Client: What surface does the binder cover on the ribosome association toxin RatA from Steroidobacteraceae?

Target: MSAPAAGAFTIERSEARYVDKRFRYELIVTLDAPIERVDEVLRDYADYPSLNHRILESKILERPAPDTVTLETTVEVCFGWFCRNVTRVERVQESKYALLAVADPERSDVKFSETRSELSTGHHGATRVKYVTNVVPGFWVPALGGRRMLLRTLENETRDLFMNVEEKARDPAATPP

Starting minibinder: NPHINMSEEQLKEAAAFFLDFKREMREAENGDGEEAKIIIKGFAEPLGYMSEDDIKQMFAFAAEMEAQQ

Computed backbone of the complex, before any changes:
């Protein structure tokens, strides 16, 4: 693998596994963008569809507290030739350079979903992101081929998301209003 | 009805899903029926995206794959 180009993110860890009946993905990546800008992009919840073409809709339902958002997202999840929409209603707990999103199973197409992102400062003004998600789908995933496809999709689409986060965080004109 | 022309590779993927469906339904029949409902819905949705010819071919591939086990 060649050295990353200017503006390309650097992957330290990318690990997708099916363990304990959960789909788990861990990504540790360095983005060539300032931490404040990365944080702003990740908190621009309504603009998430611009970060990945599989995110069809993302909207804030309410802010029950200053550091808490109820977020509804709809994502297209594809298994080769077949795609389905997966809606999650999540409570997002905001803290300094960190987000914890937990799905409400009664309002979501998942039985369980917990996603954490944590930002830290890297060298030369870069941002290190640790992203961990654990999901139990509320829909059937065929054991032999479907698990592998879903893990690959989770990895590919999450990497694409953070590549676009980097791009947006580096672009002064793309700053959210 | 929306459908696409499926490649041979996609049809074999669909056939593998059908074989998983059969196996998992046999296992789910011993439960309270909730898992079976999820499996049935999960298999039925993809079929709505397939033409009749693709469905026939999927079953043909599934029979081939099963015979090789």
């Amino acid at each position: 693998m060649s050295a990353p180009a200017a503006g390309a993110f650097t992957i330290e860890r990318s690990e997708a596994r099916y363990v304990d009946k959960r789909f788990r993905y861990e990504l540790i990546v360095t983005l060539d963008a300032p931490i404040e800008r990365v944080d702003e992009v990740l908190r621009d919840y309504a603009d998430y569809p611009s970060l990945n073409h599989r995110i069809l809709e993302s909207k804030i339902l309410e802010r029950p507290a200053p550091d808490t958002v109820t977020l509804e997202t709809t994502v297209e999840v594809c298994f080769g030739w077949f795609c389905r929409n997966v809606t999650r209603v999540e409570r997002v707990q905001e803290s300094k350079y960190a987000l914890l999103a937990v799905a409400d199973p009664e309002r979501s197409d998942v039985k369980f979903s917990e996603t954490r992102s944590e930002l830290s400062t890297g060298h030369h003004g870069a941002t290190r992101v640790k992203y961990v998600t654990n999901v139990v789908p509320g829909f059937w995933v065929p054991a032999l081929g479907g698990r592998r496809m879903l893990l690959r999709t989770l990895e590919n689409e999450t990497r694409d998301l953070f590549m676009n986060v980097e791009e947006k965080a580096r672009d002064p004109a793309a700053t959210p209003p | 009805n929306p459908h696409i022309n499926m490649s041979e590779e996609q049809l074999k993927e669909a056939a593998a899903f059908f074989l998983d469906f059969k196996r998992e339904m046999r296992e789910a029949e011993n439960g309270d029926g909730e898992e079976a409902k999820i499996i049935i819905k999960g298999f039925a949705e993809p079929l709505g995206y397939m033409s009749e010819d693709d469905i026939k071919q999927m079953f043909a591939f599934a029979a081939e794959m099963e015979a090789q086990q």

Consultant: A largely hydrophobic patch, including target Trp81, Phe82 and Arg84, the loop around Trp140 and Leu144, and helical Met149. All structures and binding outcomes here are computed, not measured. Edits are to the binder, and the template is the best design so far.

Client: Binder Ile38, in helix 2, rests on target Trp140. Is p.Ile38Val an upgrade?

Consultant: No, a predicted sidegrade, so the template stays. Valine still reaches Trp140, suggesting the extra carbon is dispensable.

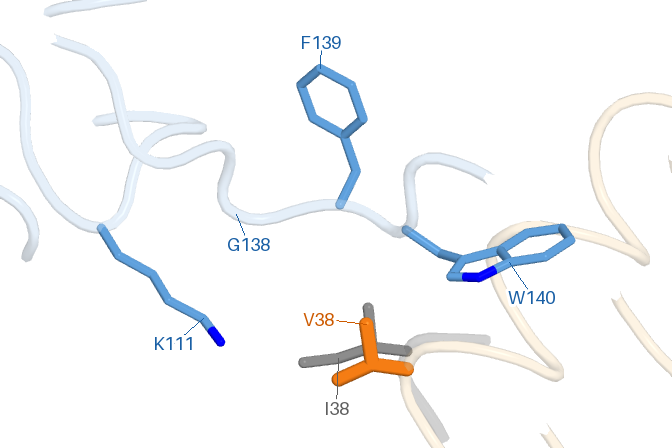
The p.Ile38Val edit near target Phe139 and Trp140, with the old side chain gray, the new orange and target residues blue. In every panel, a dashed line is a polar contact in that particular model; some don't hold up in repeat predictions, and the text doesn't count them.

Client: In helix 1, Glu13 touches target Met149, and Phe17 touches Pro142 and Met149. Do p.Glu13Gln and p.Phe17Met undermine the template?

Consultant: No, they are predicted to build on it, and this mutant becomes the template. Gln13 only grazes the target, while Met17 meets Trp81, Trp140 and Pro142. Shedding a charge or gaining flexibility could help, but the effects aren't separable.

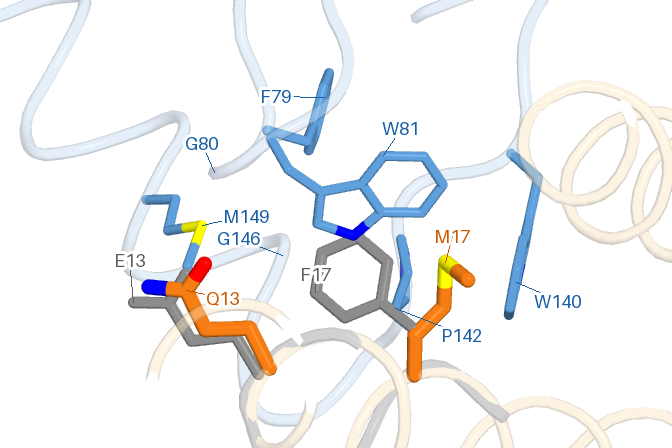
The p.Glu13Gln and p.Phe17Met edits near target Trp81, Pro142 and Met149.

Client: Phe21 and Glu24 touch target Trp140, Pro46 touches Trp81 and Phe82, and Leu47 has no lasting contact. With p.Phe21Leu, p.Glu24Val, p.Pro46Val and p.Leu47Phe, is binding tighter or looser?

Consultant: Far looser, by prediction, with no reliable bound arrangement. Valine at 24 cannot make glutamate's side-chain hydrogen bonds, though any of these edits could contribute.

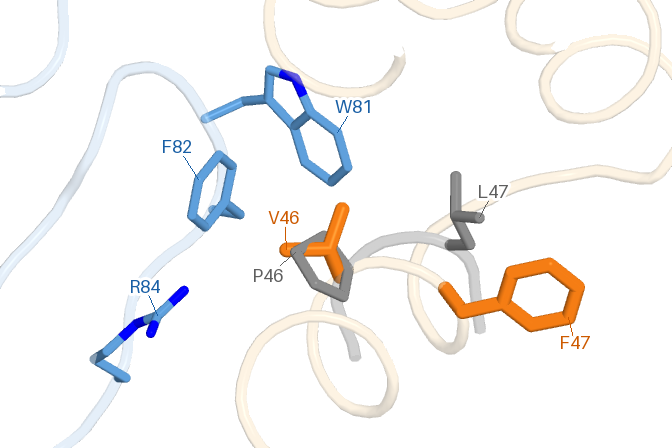
The p.Pro46Val and p.Leu47Phe edits near target Trp81 and Phe82.

Client: Glu24, in helix 1, hydrogen-bonds to target Trp140 and the Ala143 backbone. Is p.Glu24Arg alone an upgrade?

Consultant: No, a large predicted downgrade, without a convincing placement. Arginine is longer and donates hydrogen bonds where glutamate accepts them, so it probably mismatches this loop.

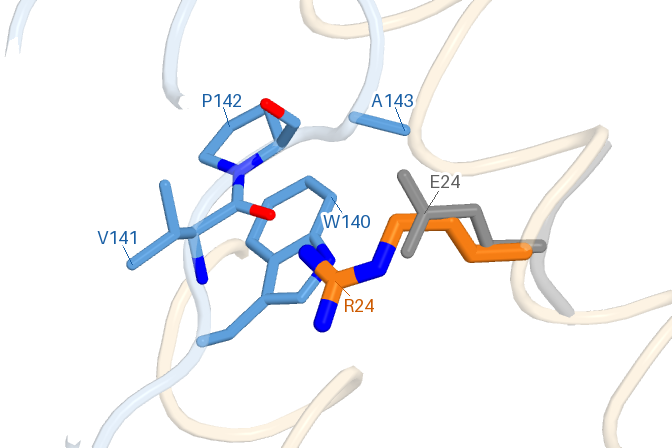
The p.Glu24Arg edit, overlaid on the earlier pose, near target Trp140 and Ala143.

Client: Gln13 brushes target Trp81 and Met149, Ile39 touches Trp140, Pro46 touches Trp81 and Phe82, and Ile55 makes no regular contact. Do p.Gln13Glu, p.Ile39Pro, p.Pro46Phe and p.Ile55Leu undermine the template?

Consultant: Yes, severely, in the prediction. Pro39 and Phe46 keep those partners and binder Tyr49 gains a hydrogen bond to target Cys83, but binder Arg23, Glu24 and Glu45 lose packing. Proline may distort helix 2, though that isn't isolated.

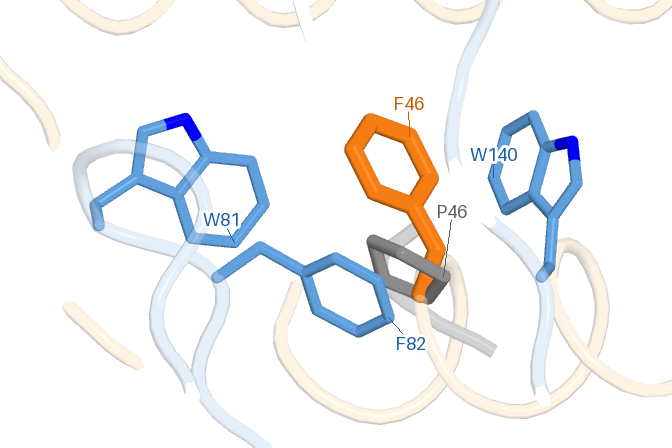
The p.Pro46Phe edit near target Trp81 and Phe82.

Client: Asp20 and Glu24 hydrogen-bond to the target loop, Glu45 pairs with Arg84, and Met50 touches Trp81. Do p.Asp20Met, p.Glu24Leu, p.Glu45Trp and p.Met50Ser tighten or loosen binding?

Consultant: They are predicted to loosen it greatly, leaving the binding position uncertain. Replacing so many polar anchors with greasy side chains is a plausible cause.

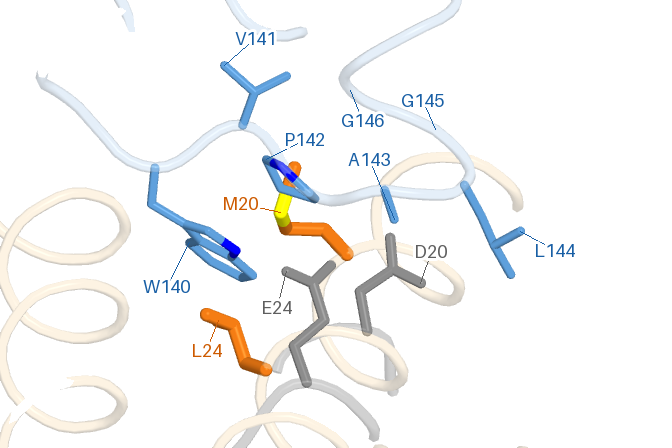
The p.Asp20Met and p.Glu24Leu edits, overlaid on the earlier pose, near target Trp140 and Leu144.

Client: Glu45, in helix 2, lies against target Phe82 and forms a salt bridge with Arg84. Is p.Glu45Trp by itself an upgrade?

Consultant: No, a steep computed downgrade, with no trustworthy fit. The lost charge pairing, the added bulk or both may explain it.

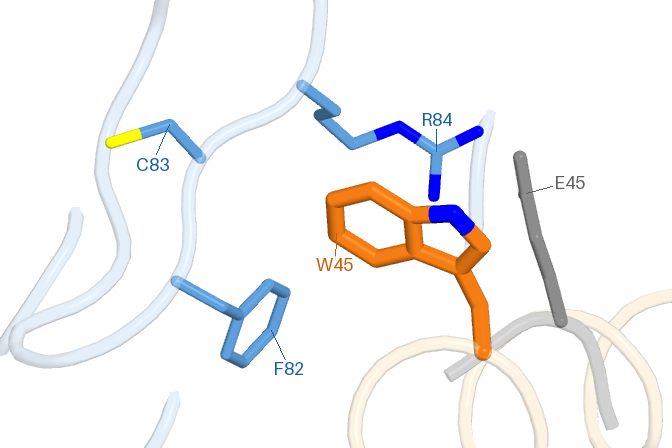
The p.Glu45Trp edit near target Phe82 and Arg84.

Client: Ile39 contacts target Trp140, and Met50, in a binder loop, contacts Trp81. Do p.Ile39Trp and p.Met50Phe undermine the template?

Consultant: Yes, heavily: the prediction finds no dependable complex. Larger, stiffer side chains may crowd the target's tryptophans, although either edit could be responsible.

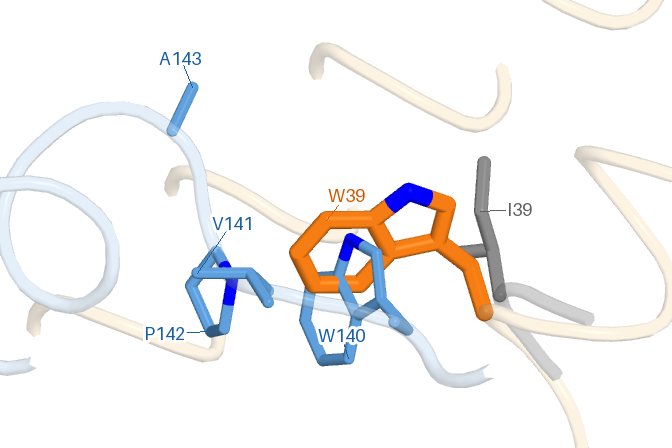
The p.Ile39Trp edit, overlaid on the earlier pose, near target Trp140.

Client: Pro46, in helix 2, sits against target Trp81 and Phe82. Does p.Pro46Met bind more tightly or more loosely?

Consultant: Far more tightly, as modelled, making it the new template. Met46 keeps both partners. Binder Tyr49 gains Trp81 and a hydrogen bond to the Cys83 backbone, and Ile38 gains Gly138, while Glu24 loses its Trp140 packing. Methionine may steady the helix and mould to the rings. The Phe46 mutant showed the same gains, so those alone don't explain it.

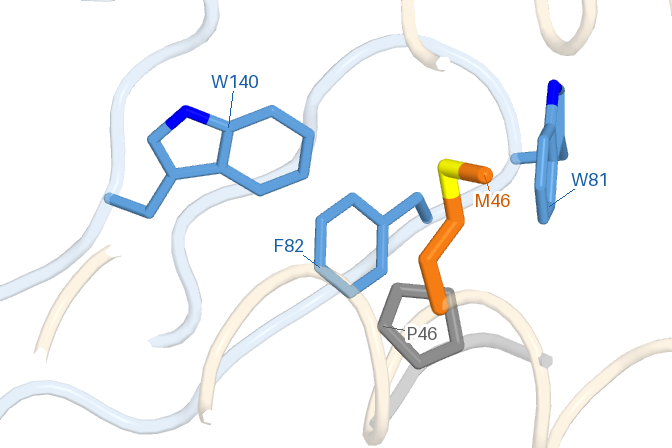
The p.Pro46Met edit near target Trp81 and Phe82.

Client: Glu24 still hydrogen-bonds to target Trp140 and Ala143. Is p.Glu24Gln an upgrade?

Consultant: No, more of a sidegrade in the prediction, and it isn't kept. Gln24 retains the Trp140 bond and switches its backbone partner to Val141. Size and the ability to accept hydrogen bonds seem to matter more than charge.

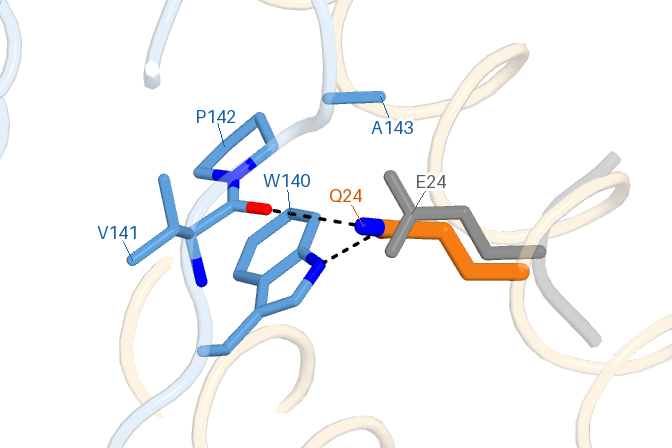
The p.Glu24Gln edit near target Trp140, Val141 and Ala143.

Client: Met6 touches target Trp81, Gln13 skims it, Ile38 covers Gly138 through Trp140, and Glu45 pairs with Arg84. Do p.Met6Leu, p.Gln13Val, p.Ile38Asn and p.Glu45Phe undermine the template?

Consultant: Yes, they are predicted to weaken it. Leu6 and Val13 touch Trp81, Asn38 loses Gly138, and Phe45 lies along Phe82 through Arg84. The Arg84 salt bridge disappears, as does one between binder Glu35 and target Lys111, and the new packing apparently doesn't compensate.

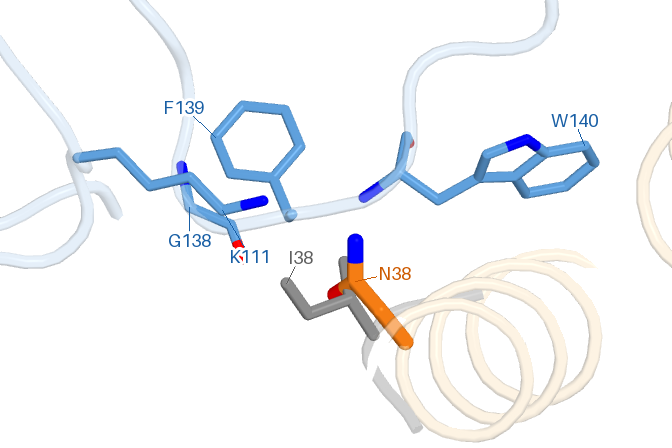
The p.Ile38Asn edit near target Gly138, Phe139 and Trp140.

Client: Phe21, Ile38 and Phe43 surround target Trp140, while Tyr49 holds Trp81, Phe82 and Cys83. Is binding tighter or looser with p.Phe21Trp, p.Ile38Glu, p.Phe43Leu and p.Tyr49Val?

Consultant: Much looser, computationally. Trp21 keeps Trp140, but Leu43 and Val49 hardly reach their partners. Glu38 leaves Trp140 and pairs with target Lys111 in place of binder Glu35. Thinner packing around both tryptophans probably contributes.

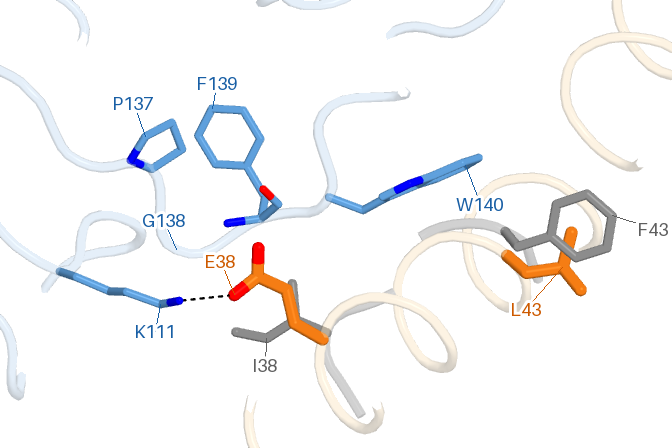
The p.Ile38Glu and p.Phe43Leu edits near target Lys111 and Trp140.

Client: Asp20 hydrogen-bonds to the target backbone at Leu144 and Gly145, and Ile38 lies on Gly138 through Trp140. Is p.Asp20Val with p.Ile38Glu an upgrade?

Consultant: No, a large predicted downgrade. Val20 touches Pro142 and Leu144 without hydrogen bonds. Glu38 again gives up Trp140 and merely takes over Glu35's salt bridge, making it a suspect, though an unproven one.

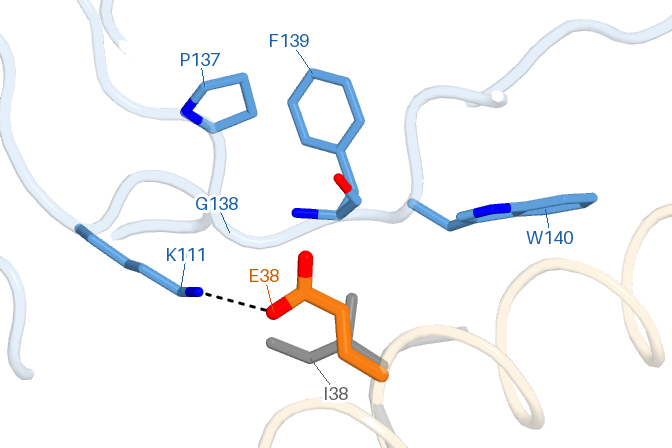
The p.Ile38Glu edit near target Lys111, Phe139 and Trp140.

Client: Met17 now touches target Pro142, and Asp20 binds the backbone nearby. Do p.Met17Phe and p.Asp20Ala undermine the template?

Consultant: No, this mutant is predicted to keep pace, so the template stays. Phe17 adds target Phe79, binder Gln13 hydrogen-bonds to Trp81, and Ala20 only brushes Ala143. The gains may offset the lost bonds, or those bonds may matter little.

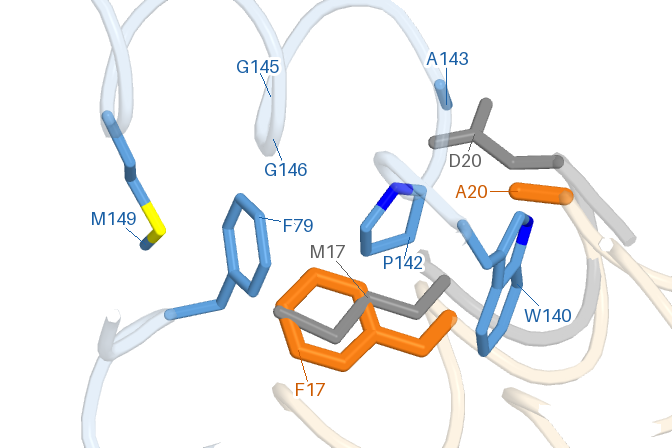
The p.Met17Phe and p.Asp20Ala edits near target Phe79, Pro142 and Ala143.

Client: Ala16 and Lys37 have no persistent target contact, Met17 touches Pro142, and Asp20 bonds to Leu144 and Gly145. Do p.Ala16Ile, p.Met17Phe, p.Asp20Ser and p.Lys37Arg give tighter or looser binding?

Consultant: Tighter, by prediction, and all are kept. Ile16 reaches target Leu144, Phe17 spans Phe79, Pro142 and Met149, and Ser20 hydrogen-bonds to the Ala143 and Leu144 backbone. Arg37 still has no regular partner. Broader hydrophobic cover beside a small polar anchor may explain the gain, but no edit earns sole credit.

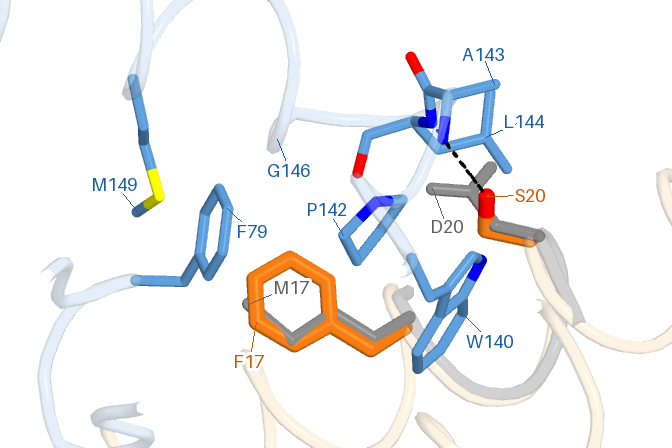
The p.Met17Phe and p.Asp20Ser edits near target Phe79, Pro142 and Leu144.

Client: Which design comes out best overall?

Consultant: That last mutant, predicted to bind far better than the start, with a confidently modelled interface. It carries p.Glu13Gln, p.Ala16Ile, p.Asp20Ser, p.Lys37Arg and p.Pro46Met, with Phe17 restored.

Final sequence: NPHINMSEEQLKQAAIFFLSFKREMREAENGDGEEARIIIKGFAEMLGYMSEDDIKQMFAFAAEMEAQQ

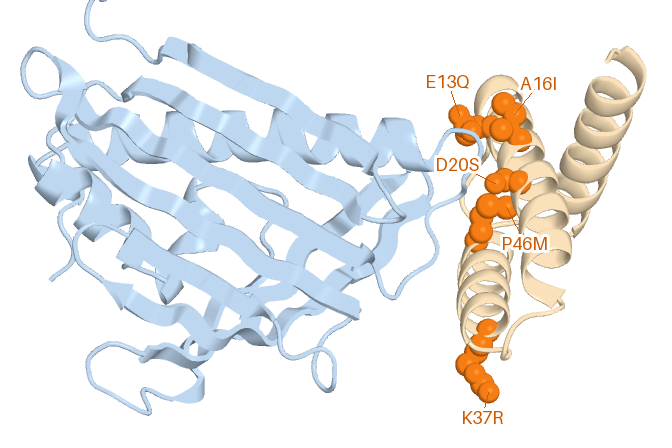
The final complex, with the target pale blue, the binder pale orange and side chains differing from the start as orange spheres.

Client: What does this target want from a binder?

Consultant: The predictions favor hydrophobic cover for its exposed rings. Binder Met46, the clearest single gain, joins Tyr49 against target Trp81 and Phe82. Binder Phe21, Ile39, Phe43 and an aliphatic residue at 38 surround Trp140, while Ile16 and Phe17 cover Leu144 and Pro142.

Around that packing, they favor glutamate or glutamine at binder position 24, glutamate at 45 facing target Arg84, and, less certainly, serine at 20. Avoid Arg24 and Trp45, each very costly alone in the predictions. Evidence from combined edits also cautions against greasy residues at 24, polar ones at 38, proline or tryptophan at 39, and shrinking 43 or 49.